User: The target is the DUF3263 domain-containing protein from Actinomycetes.

Target sequence: MSQVMHETDRAGVLSERDAAILDFEKSWWTARVSKEQEIRDRFGLSSARYYQILNALIDRPEALEHDPLLVKRLRRLREQRHRDRSAHRLAR

Starting nanobody, numbered sequentially: QLQLVESGGGLVQAGGSMRLSCAASGSLADYIVGWHRQAPGKQRELVAAIRWAGTKYDDSVKGRFTISRDNTKNTVYLQMNSLKVEDTAVYYCARIDITFGEKVYWGQGTQVTVSS

The two are predicted to dock like this:
């Protein structure tokens, strides 16, 4: 029965946590407390670990199926940040 | 580098209206954009914010202020109606993105003075 968690995490269906992360990205900005505090409270994650998970999550087809508009916007934000970081290093 | 320039501030009588503009040198479409204000002797506080599908307002301005944007002009607006003396402050525009690491870009501010 231990493989149920493993199969759920991989089998083309978002885990409960991964779906909650996507939903949180859509709604977090209305909270009165900091995003970092909400991440710790809701998911038990450090910011660094959370962003690693999010970065991988938005590339998954199941994430796109869950909320296509959100995932496409997050992908654009990631790309814009990559361009900004590269331009900053070149410009100093 | 992103630049934000606020405009539209000035002197207005209580009960009057004013529209602030925040022009950006780059895209605002996918970001949270907020209007903040700082009254003399007080901390800077969020007044209104806009993202993709929604807006958020401080309770003190609900029903009187409206945030909106025109992505084709990279511009965000704050329409301020029924102005009160308590609304007197320097108003700042900010672009906020904390999804993949936070950098907040601030404008230099525009003064709004509401006289009785």
């Amino acid at each position: 029965m231990s493989q149920v968690m493993h199969e759920t995490d991989r089998a083309g269906v978002l885990s409960e946590r991964d779906a909650a992360i996507l939903d949180f990205e859509k709604s977090w900005w209305t909270a009165r407390v900091s995003k970092e505090q909400e991440i710790r409270d809701r998911f038990g994650l450090s910011s660094a670990r959370y962003y690693q998970i999010l970065n991988a999550l938005i590339d998954r087809p199941e994430a796109l199926e869950h909320d296509p508009l959100l995932v496409k916007r997050l992908r654009r934000l990631r790309e814009q940040r990559h361009r900004d970081r590269s331009a900053h290093r070149l410009a100093r | 580098q992103l630049q934000l320039v606020e405009s539209g501030g000035g002197l207005v009588q209580a009960g009057g209206s004013m529209r602030l503009s925040c022009a950006a040198s780059g895209s605002l479409a996918d970001y949270i954009v907020g209007w903040h204000r700082q009254a003399p002797g007080k901390q800077r506080e969020l007044v209104a914010a806009i993202r993709w599908a929604g807006t958020k307002y401080d309770d003190s301005v609900k029903g009187r202020f409206t945030i909106s944007r025109d992505n084709t002009k990279n511009t965000v607006y704050l329409q301020m109606n029924s102005l009160k003396v308590e609304d007197t402050a320097v108003y700042y525009c900010a672009r906020i993105d904390i999804t993949f690491g936070e950098k907040v870009y601030w404008g230099q501010g525009t003064q709004v003075t509401v006289s009785s």

Expert: All effects on binding described here, like the structures, come from a prediction model and not from experiments.

User: The first design changes binder lysine 56 to serine, threonine 99 to tyrosine, phenylalanine 100 to tyrosine and glycine 101 to aspartate. What happens?

Expert: In CDR2, Lys56 touches target Trp29 and Thr30. In CDR3, Thr99 meets target Leu74, Phe100 lies against Leu54, Asn55, Ile58, Arg78 and Arg81, and Gly101 grazes Arg81. The design underperforms in silico, with no reliable pose. Added polarity may suit this partly hydrophobic surface poorly.

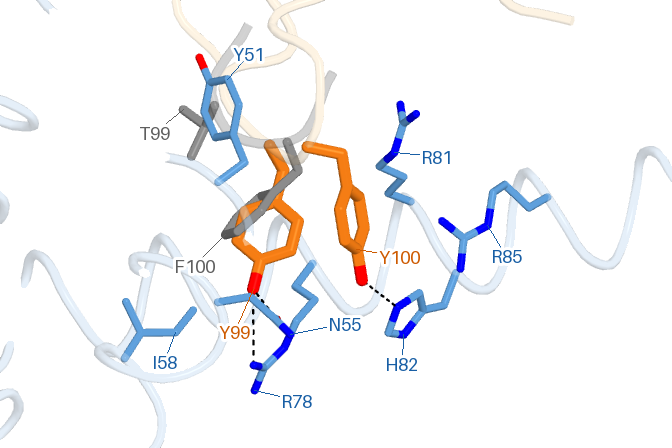
Phenylalanine 100 and threonine 99 to tyrosine (old gray, new orange), with target Tyr51, Ile58 and Arg81 (blue). Here and below, any dashes link polar atoms that lie close in one sampled model; some don't hold up in repeat predictions, and the text doesn't count them.

User: What about isoleucine 32 to tyrosine and arginine 51 to lysine?

Expert: Ile32, in CDR1, rests on target Trp28 and Trp29; Arg51, in CDR2, contacts Trp29 and hydrogen-bonds to Glu25's backbone. The pair is computed to be unfavorable. Its placement is uncertain, but tyrosine may crowd the tryptophans.

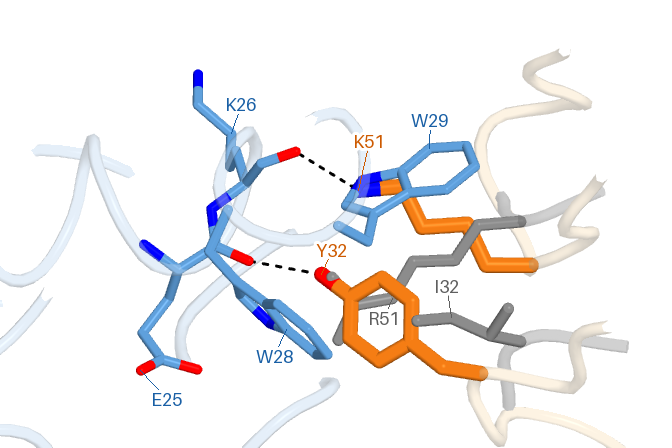
Arginine 51 to lysine and isoleucine 32 to tyrosine, near target Trp28 and Trp29.

User: And isoleucine 32 to threonine, tryptophan 52 to tyrosine, isoleucine 98 to glycine and threonine 99 to phenylalanine?

Expert: Ile32 and Ile98 share target Trp28, Trp52 covers Leu70 and Arg73, and Thr99 meets Leu74. By the model, this is less likely to bind. No dependable pose emerges; lost hydrophobic packing could contribute.

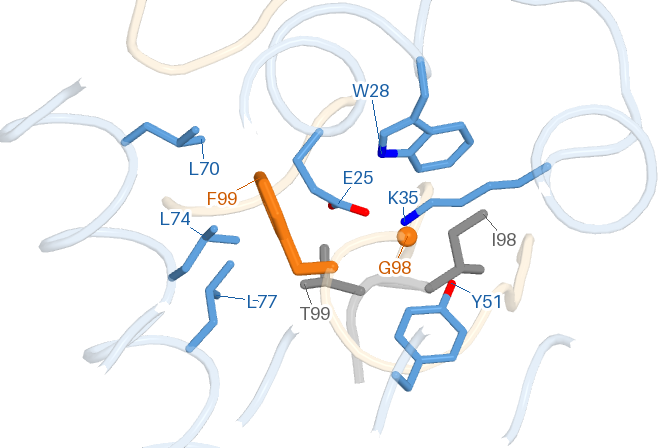
Threonine 99 to phenylalanine and isoleucine 98 to glycine, near target Trp28 and Leu74.

User: Tryptophan 52 to glutamine with threonine 99 to valine?

Expert: The original residues contact target Leu70, Arg73 and Leu74. This underperforms in silico and cannot be placed reliably, perhaps for want of tryptophan's broad ring.

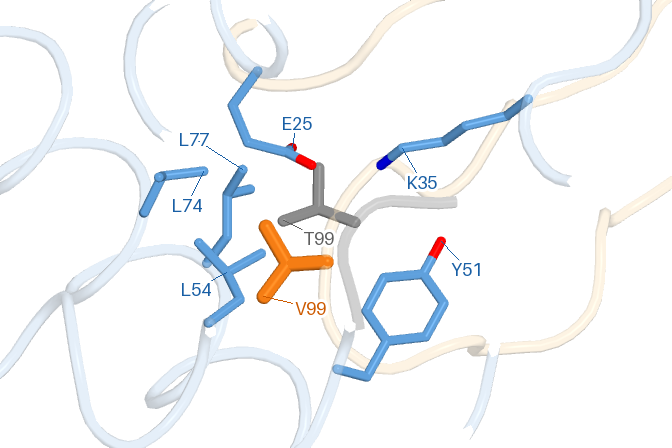
Threonine 99 to valine, near target Leu74 and Leu77.

User: Isoleucine 32 to leucine alone?

Expert: Ile32 sits against target Trp28 and Trp29. The change is computed to be favorable, giving a new working design. Leucine keeps both contacts, though binder Ile98 loses a backbone hydrogen bond to target Lys35. Branching farther from the backbone may fit the rings better.

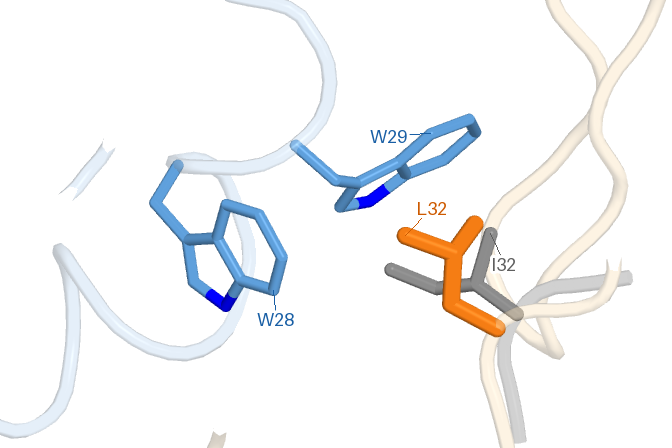
Isoleucine 32 to leucine, beside target Trp28 and Trp29.

User: How about arginine 51 to asparagine, lysine 56 to tyrosine, isoleucine 98 to aspartate and threonine 99 to proline?

Expert: Arg51 and Lys56 touch target Trp29, Ile98 meets Trp28, Lys35 and Tyr51, and Thr99 now only brushes the target. The design underperforms badly in silico, without a trustworthy pose. Aspartate may resist burial, and proline may distort CDR3.

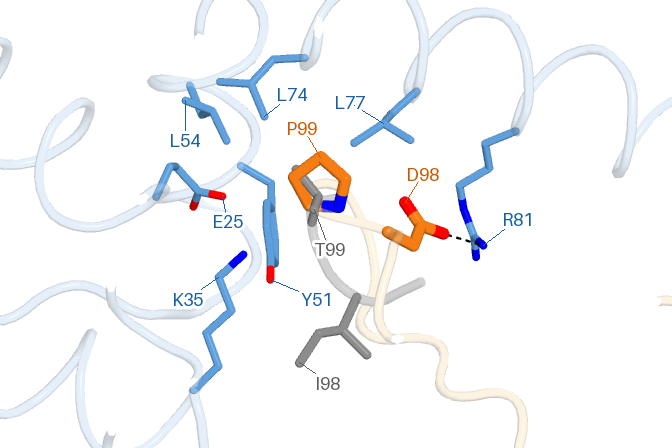
Threonine 99 to proline and isoleucine 98 to aspartate, near target Lys35 and Tyr51.

User: Arginine 51 and threonine 99 to asparagine, with tryptophan 52 and lysine 56 to tyrosine?

Expert: These positions mainly contact target Glu25, Trp29, Leu70 and Arg73. The model finds this far less likely to bind and settles on no clear pose. Disrupted CDR2 packing is one possible cause.

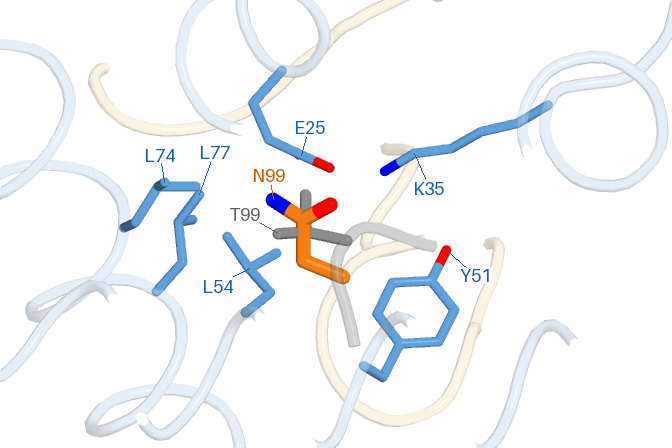
Threonine 99 to asparagine, near target Leu54 and Leu74.

User: Arginine 51 to lysine with threonine 99 to isoleucine?

Expert: Arg51 engages target Glu25 and Trp29, while Thr99 skims Leu74 and its surroundings. This is computed to be strongly unfavorable, with placement unresolved. Lysine keeps the charge, so arginine's shape or limited room at position 99 may matter.

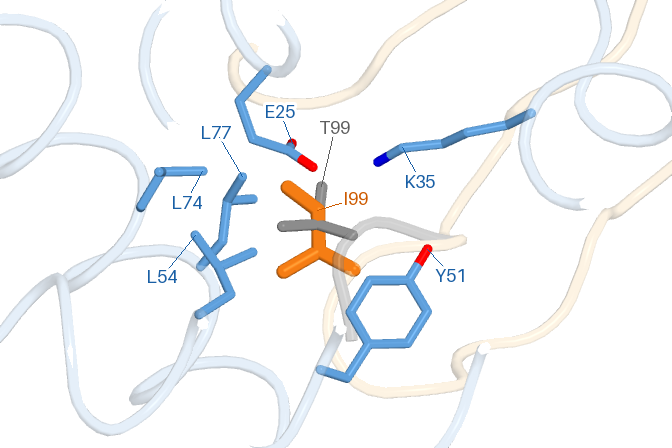
Threonine 99 to isoleucine, near target Tyr51 and Leu74.

User: Glycine 54 and lysine 56 to isoleucine, isoleucine 98 to threonine and glutamate 102 to proline?

Expert: Gly54 grazes target Trp29, Lys56 leans on it, Ile98 meets Trp28, Lys35 and Tyr51, and Glu102 has no steady partner. This outperforms in silico and becomes the working design. Both isoleucines contact target Trp29, Ile56 adds Thr30, Pro102 meets Tyr51, and Thr98's backbone hydrogen-bonds to Lys35 and Tyr51. Binder Asp58 gains a salt bridge to target Arg32, while Arg51 loses its Glu25 bond. Covering Trp29 plausibly helps, though no change is isolated.

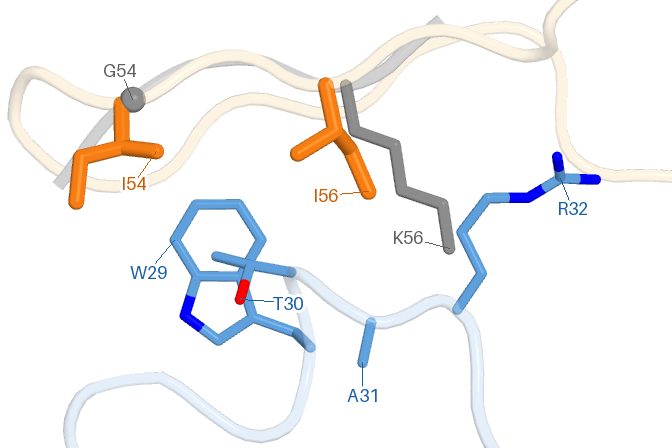
Lysine 56 and glycine 54 to isoleucine, near target Trp29 and Thr30.

User: Aspartate 30 to tyrosine and arginine 51 to methionine?

Expert: Asp30 forms salt bridges with target Arg73 and Arg76; Arg51 lies on Trp29. By the model, binding is much less likely. Tyr30 meets target Leu69 and Arg73, and Met51 touches Lys26 and Trp29. Binder Asp30's and Asp58's bridges vanish, and binder Arg95 approaches target Arg81, suggesting poorer charge matching.

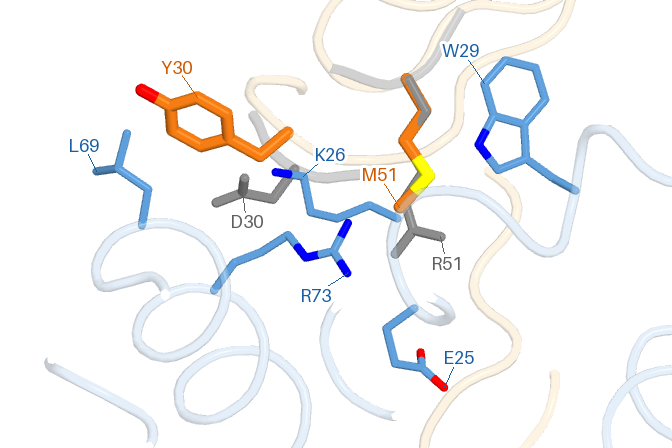
Aspartate 30 to tyrosine and arginine 51 to methionine near target Trp29 and Arg73, with the old binder overlaid on the new pose.

User: Alanine 49 to phenylalanine, arginine 51 to serine, aspartate 58 to glutamate and threonine 98 to tyrosine?

Expert: Ala49 has no steady contact; the others engage target Trp29, Arg32, Lys35 and Tyr51. The combination underperforms heavily in silico. Without a reliable pose, contacts cannot explain why.

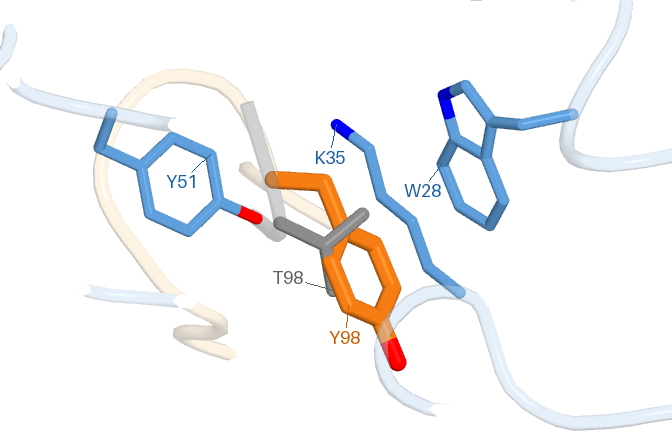
Threonine 98 to tyrosine, near target Trp28, Lys35 and Tyr51.

User: Aspartate 30 to tyrosine, arginine 51 to phenylalanine, tryptophan 52 to glutamate and aspartate 58 to arginine?

Expert: Both aspartates pair with target arginines, Arg51 touches Trp29, and Trp52 covers Leu70 and Arg73. This is computed to be highly unfavorable. The pose is uncertain, but binder Arg58 could repel target Arg32.

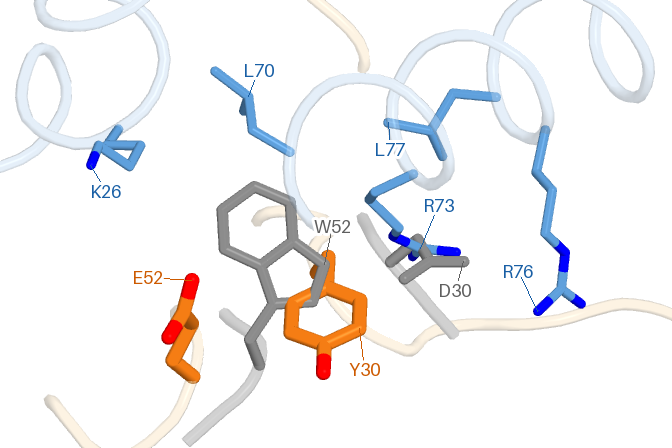
Aspartate 30 to tyrosine and tryptophan 52 to glutamate, near target Leu70, Arg73 and Arg76.

User: Tyrosine 31 to phenylalanine and alanine 53 to glycine?

Expert: Tyr31 touches target Leu77; Ala53 has no steady partner. More likely to bind by the model, this becomes the working design. Phe31 contacts target Leu77 and Gln80, while Gly53 stays unengaged. Binder Ser27 reaches target Gln80 and Arg95 pairs with Asp84, although Asp30's bridge to Arg73 and Thr98's bond to Tyr51 disappear. Either losing the hydroxyl or loosening CDR2 may improve the seating.

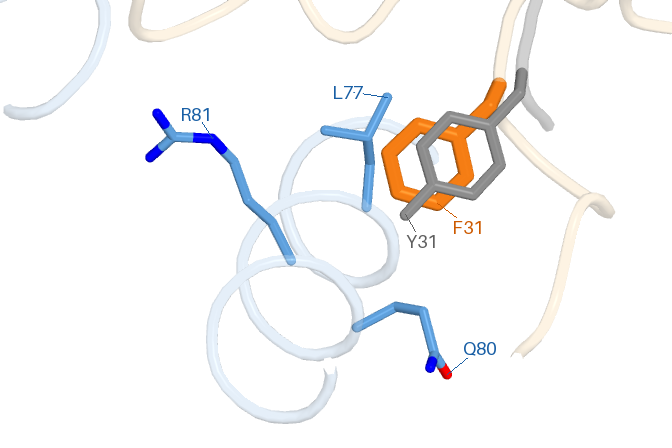
Tyrosine 31 to phenylalanine, near target Leu77 and Gln80.

User: Arginine 51 to asparagine by itself?

Expert: Arg51 lies against target Trp29. The change underperforms sharply in silico. Asn51 still touches Trp29 and hydrogen-bonds to target Arg73, but the binder loses packing against Arg32, Arg76 and Gln80. Arginine's length may support the wider arrangement.

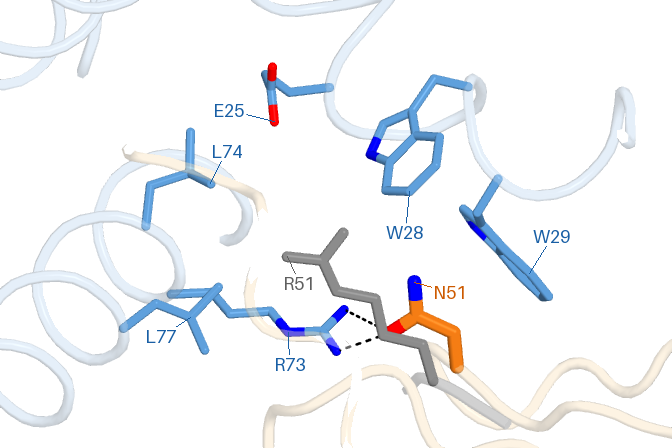
Arginine 51 to asparagine, near target Trp29 and Arg73.

User: Alanine 29 to isoleucine, phenylalanine 31 to tyrosine, isoleucine 54 to glycine and isoleucine 56 to lysine?

Expert: Binder Ala29 lacks steady contacts, Phe31 meets target Leu77 and Gln80, and both isoleucines cover Trp29. The model makes binding far less likely. Ile29 adds no contact, Tyr31 loses target Gln80, Gly54 only grazes Trp29, and Lys56 turns to Thr30 and Ala31's backbone. Uncovering Trp29 and losing binder Asp58's salt bridge probably contribute.

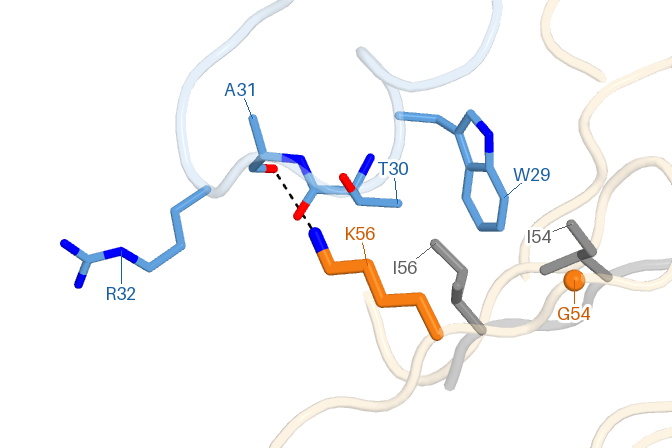
Isoleucine 56 to lysine and isoleucine 54 to glycine, near target Trp29 and Arg32.

User: Phenylalanine 31 to tyrosine, leucine 32 to isoleucine, isoleucine 54 to glycine and threonine 98 to tyrosine?

Expert: These touch target Leu77, Gln80, Trp28, Trp29 and Lys35. The set is computed to be very unfavorable. Tyr98 adds target Trp28 and Tyr51, and Ile32 keeps both tryptophans, but Tyr31 loses Gln80 and Gly54 scarcely reaches Trp29. Those losses may outweigh the gains.

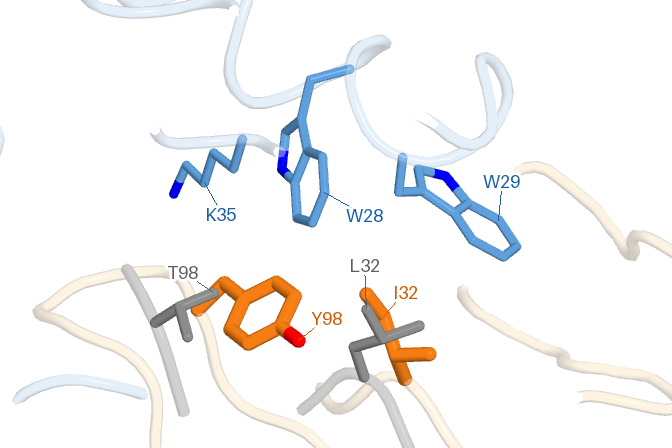
Threonine 98 to tyrosine and leucine 32 to isoleucine, near target Trp28 and Trp29.

User: Arginine 95 to tyrosine?

Expert: Arg95, in CDR3, forms a salt bridge with target Asp84. Its replacement greatly underperforms in silico. Tyr95 finds no steady partner, and binder Phe100 loses target Leu54. The missing charge pair is the likely cause.

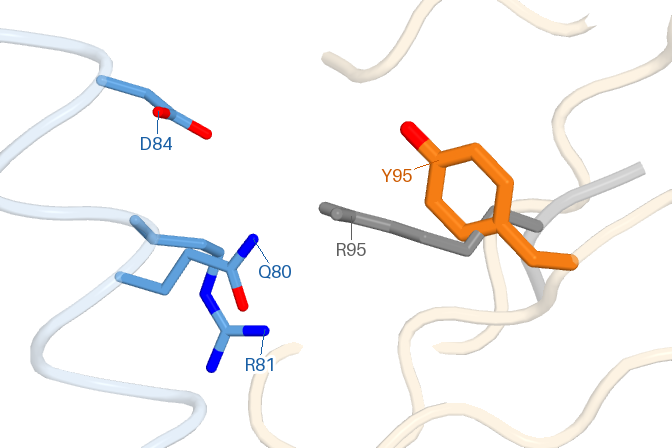
Arginine 95 to tyrosine, near target Arg81 and Asp84.

User: Leucine 32 to asparagine, aspartate 58 to phenylalanine, arginine 95 to lysine and threonine 98 to serine?

Expert: In order, these contact the target's Trp28 and Trp29, Arg32, Asp84 and Lys35. This is much less likely to bind, by the model. Asn32 merely brushes target Trp29, Phe58 rests on Arg32, Lys95 loses Asp84, and Ser98 keeps Lys35 while adding Trp28. Lost salt bridges and hydrophobic packing plausibly explain it.

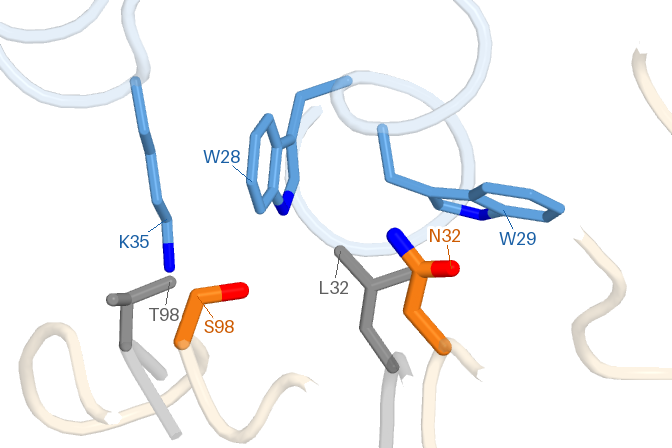
Threonine 98 to serine and leucine 32 to asparagine, near target Trp28, Trp29 and Lys35.

User: Which design is best overall?

Expert: The working design carrying Phe31, Leu32, Gly53, Ile54, Ile56, Thr98 and Pro102, which far outperforms the start in silico.

Its sequence: QLQLVESGGGLVQAGGSMRLSCAASGSLADFLVGWHRQAPGKQRELVAAIRWGITIYDDSVKGRFTISRDNTKNTVYLQMNSLKVEDTAVYYCARIDTTFGPKVYWGQGTQVTVSS

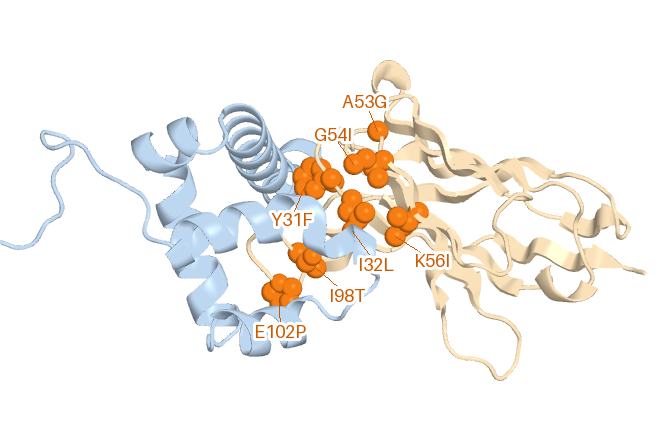
The final complex, target pale blue and binder pale orange, with side chains differing from the start as orange spheres.

User: What does this target want from a binder?

Expert: The predictions favor aliphatic side chains around the target's tryptophans: binder Leu32 against Trp28 and Trp29, with Ile54, Ile56 and the long Arg51 also on Trp29. They favor matched charges, pairing binder Asp30, Asp58, Asp97 and Arg95 with target Arg76, Arg32, Arg81 and Asp84, respectively. Aromatic rings cover the target's helices, Phe31 at Leu77, Trp52 at Leu70 and Phe100 around Leu54 and Ile58, while Thr98's backbone bonds to target Lys35.

Only binder Leu32, Arg51 and Arg95 are supported by single changes; the rest relies on combined changes or modelled contacts. The predictions argue against shortening Arg51, exposing target Trp29 or trading salt bridges for aromatic bulk, and no design replacing binder Trp52 or Thr99 is favored.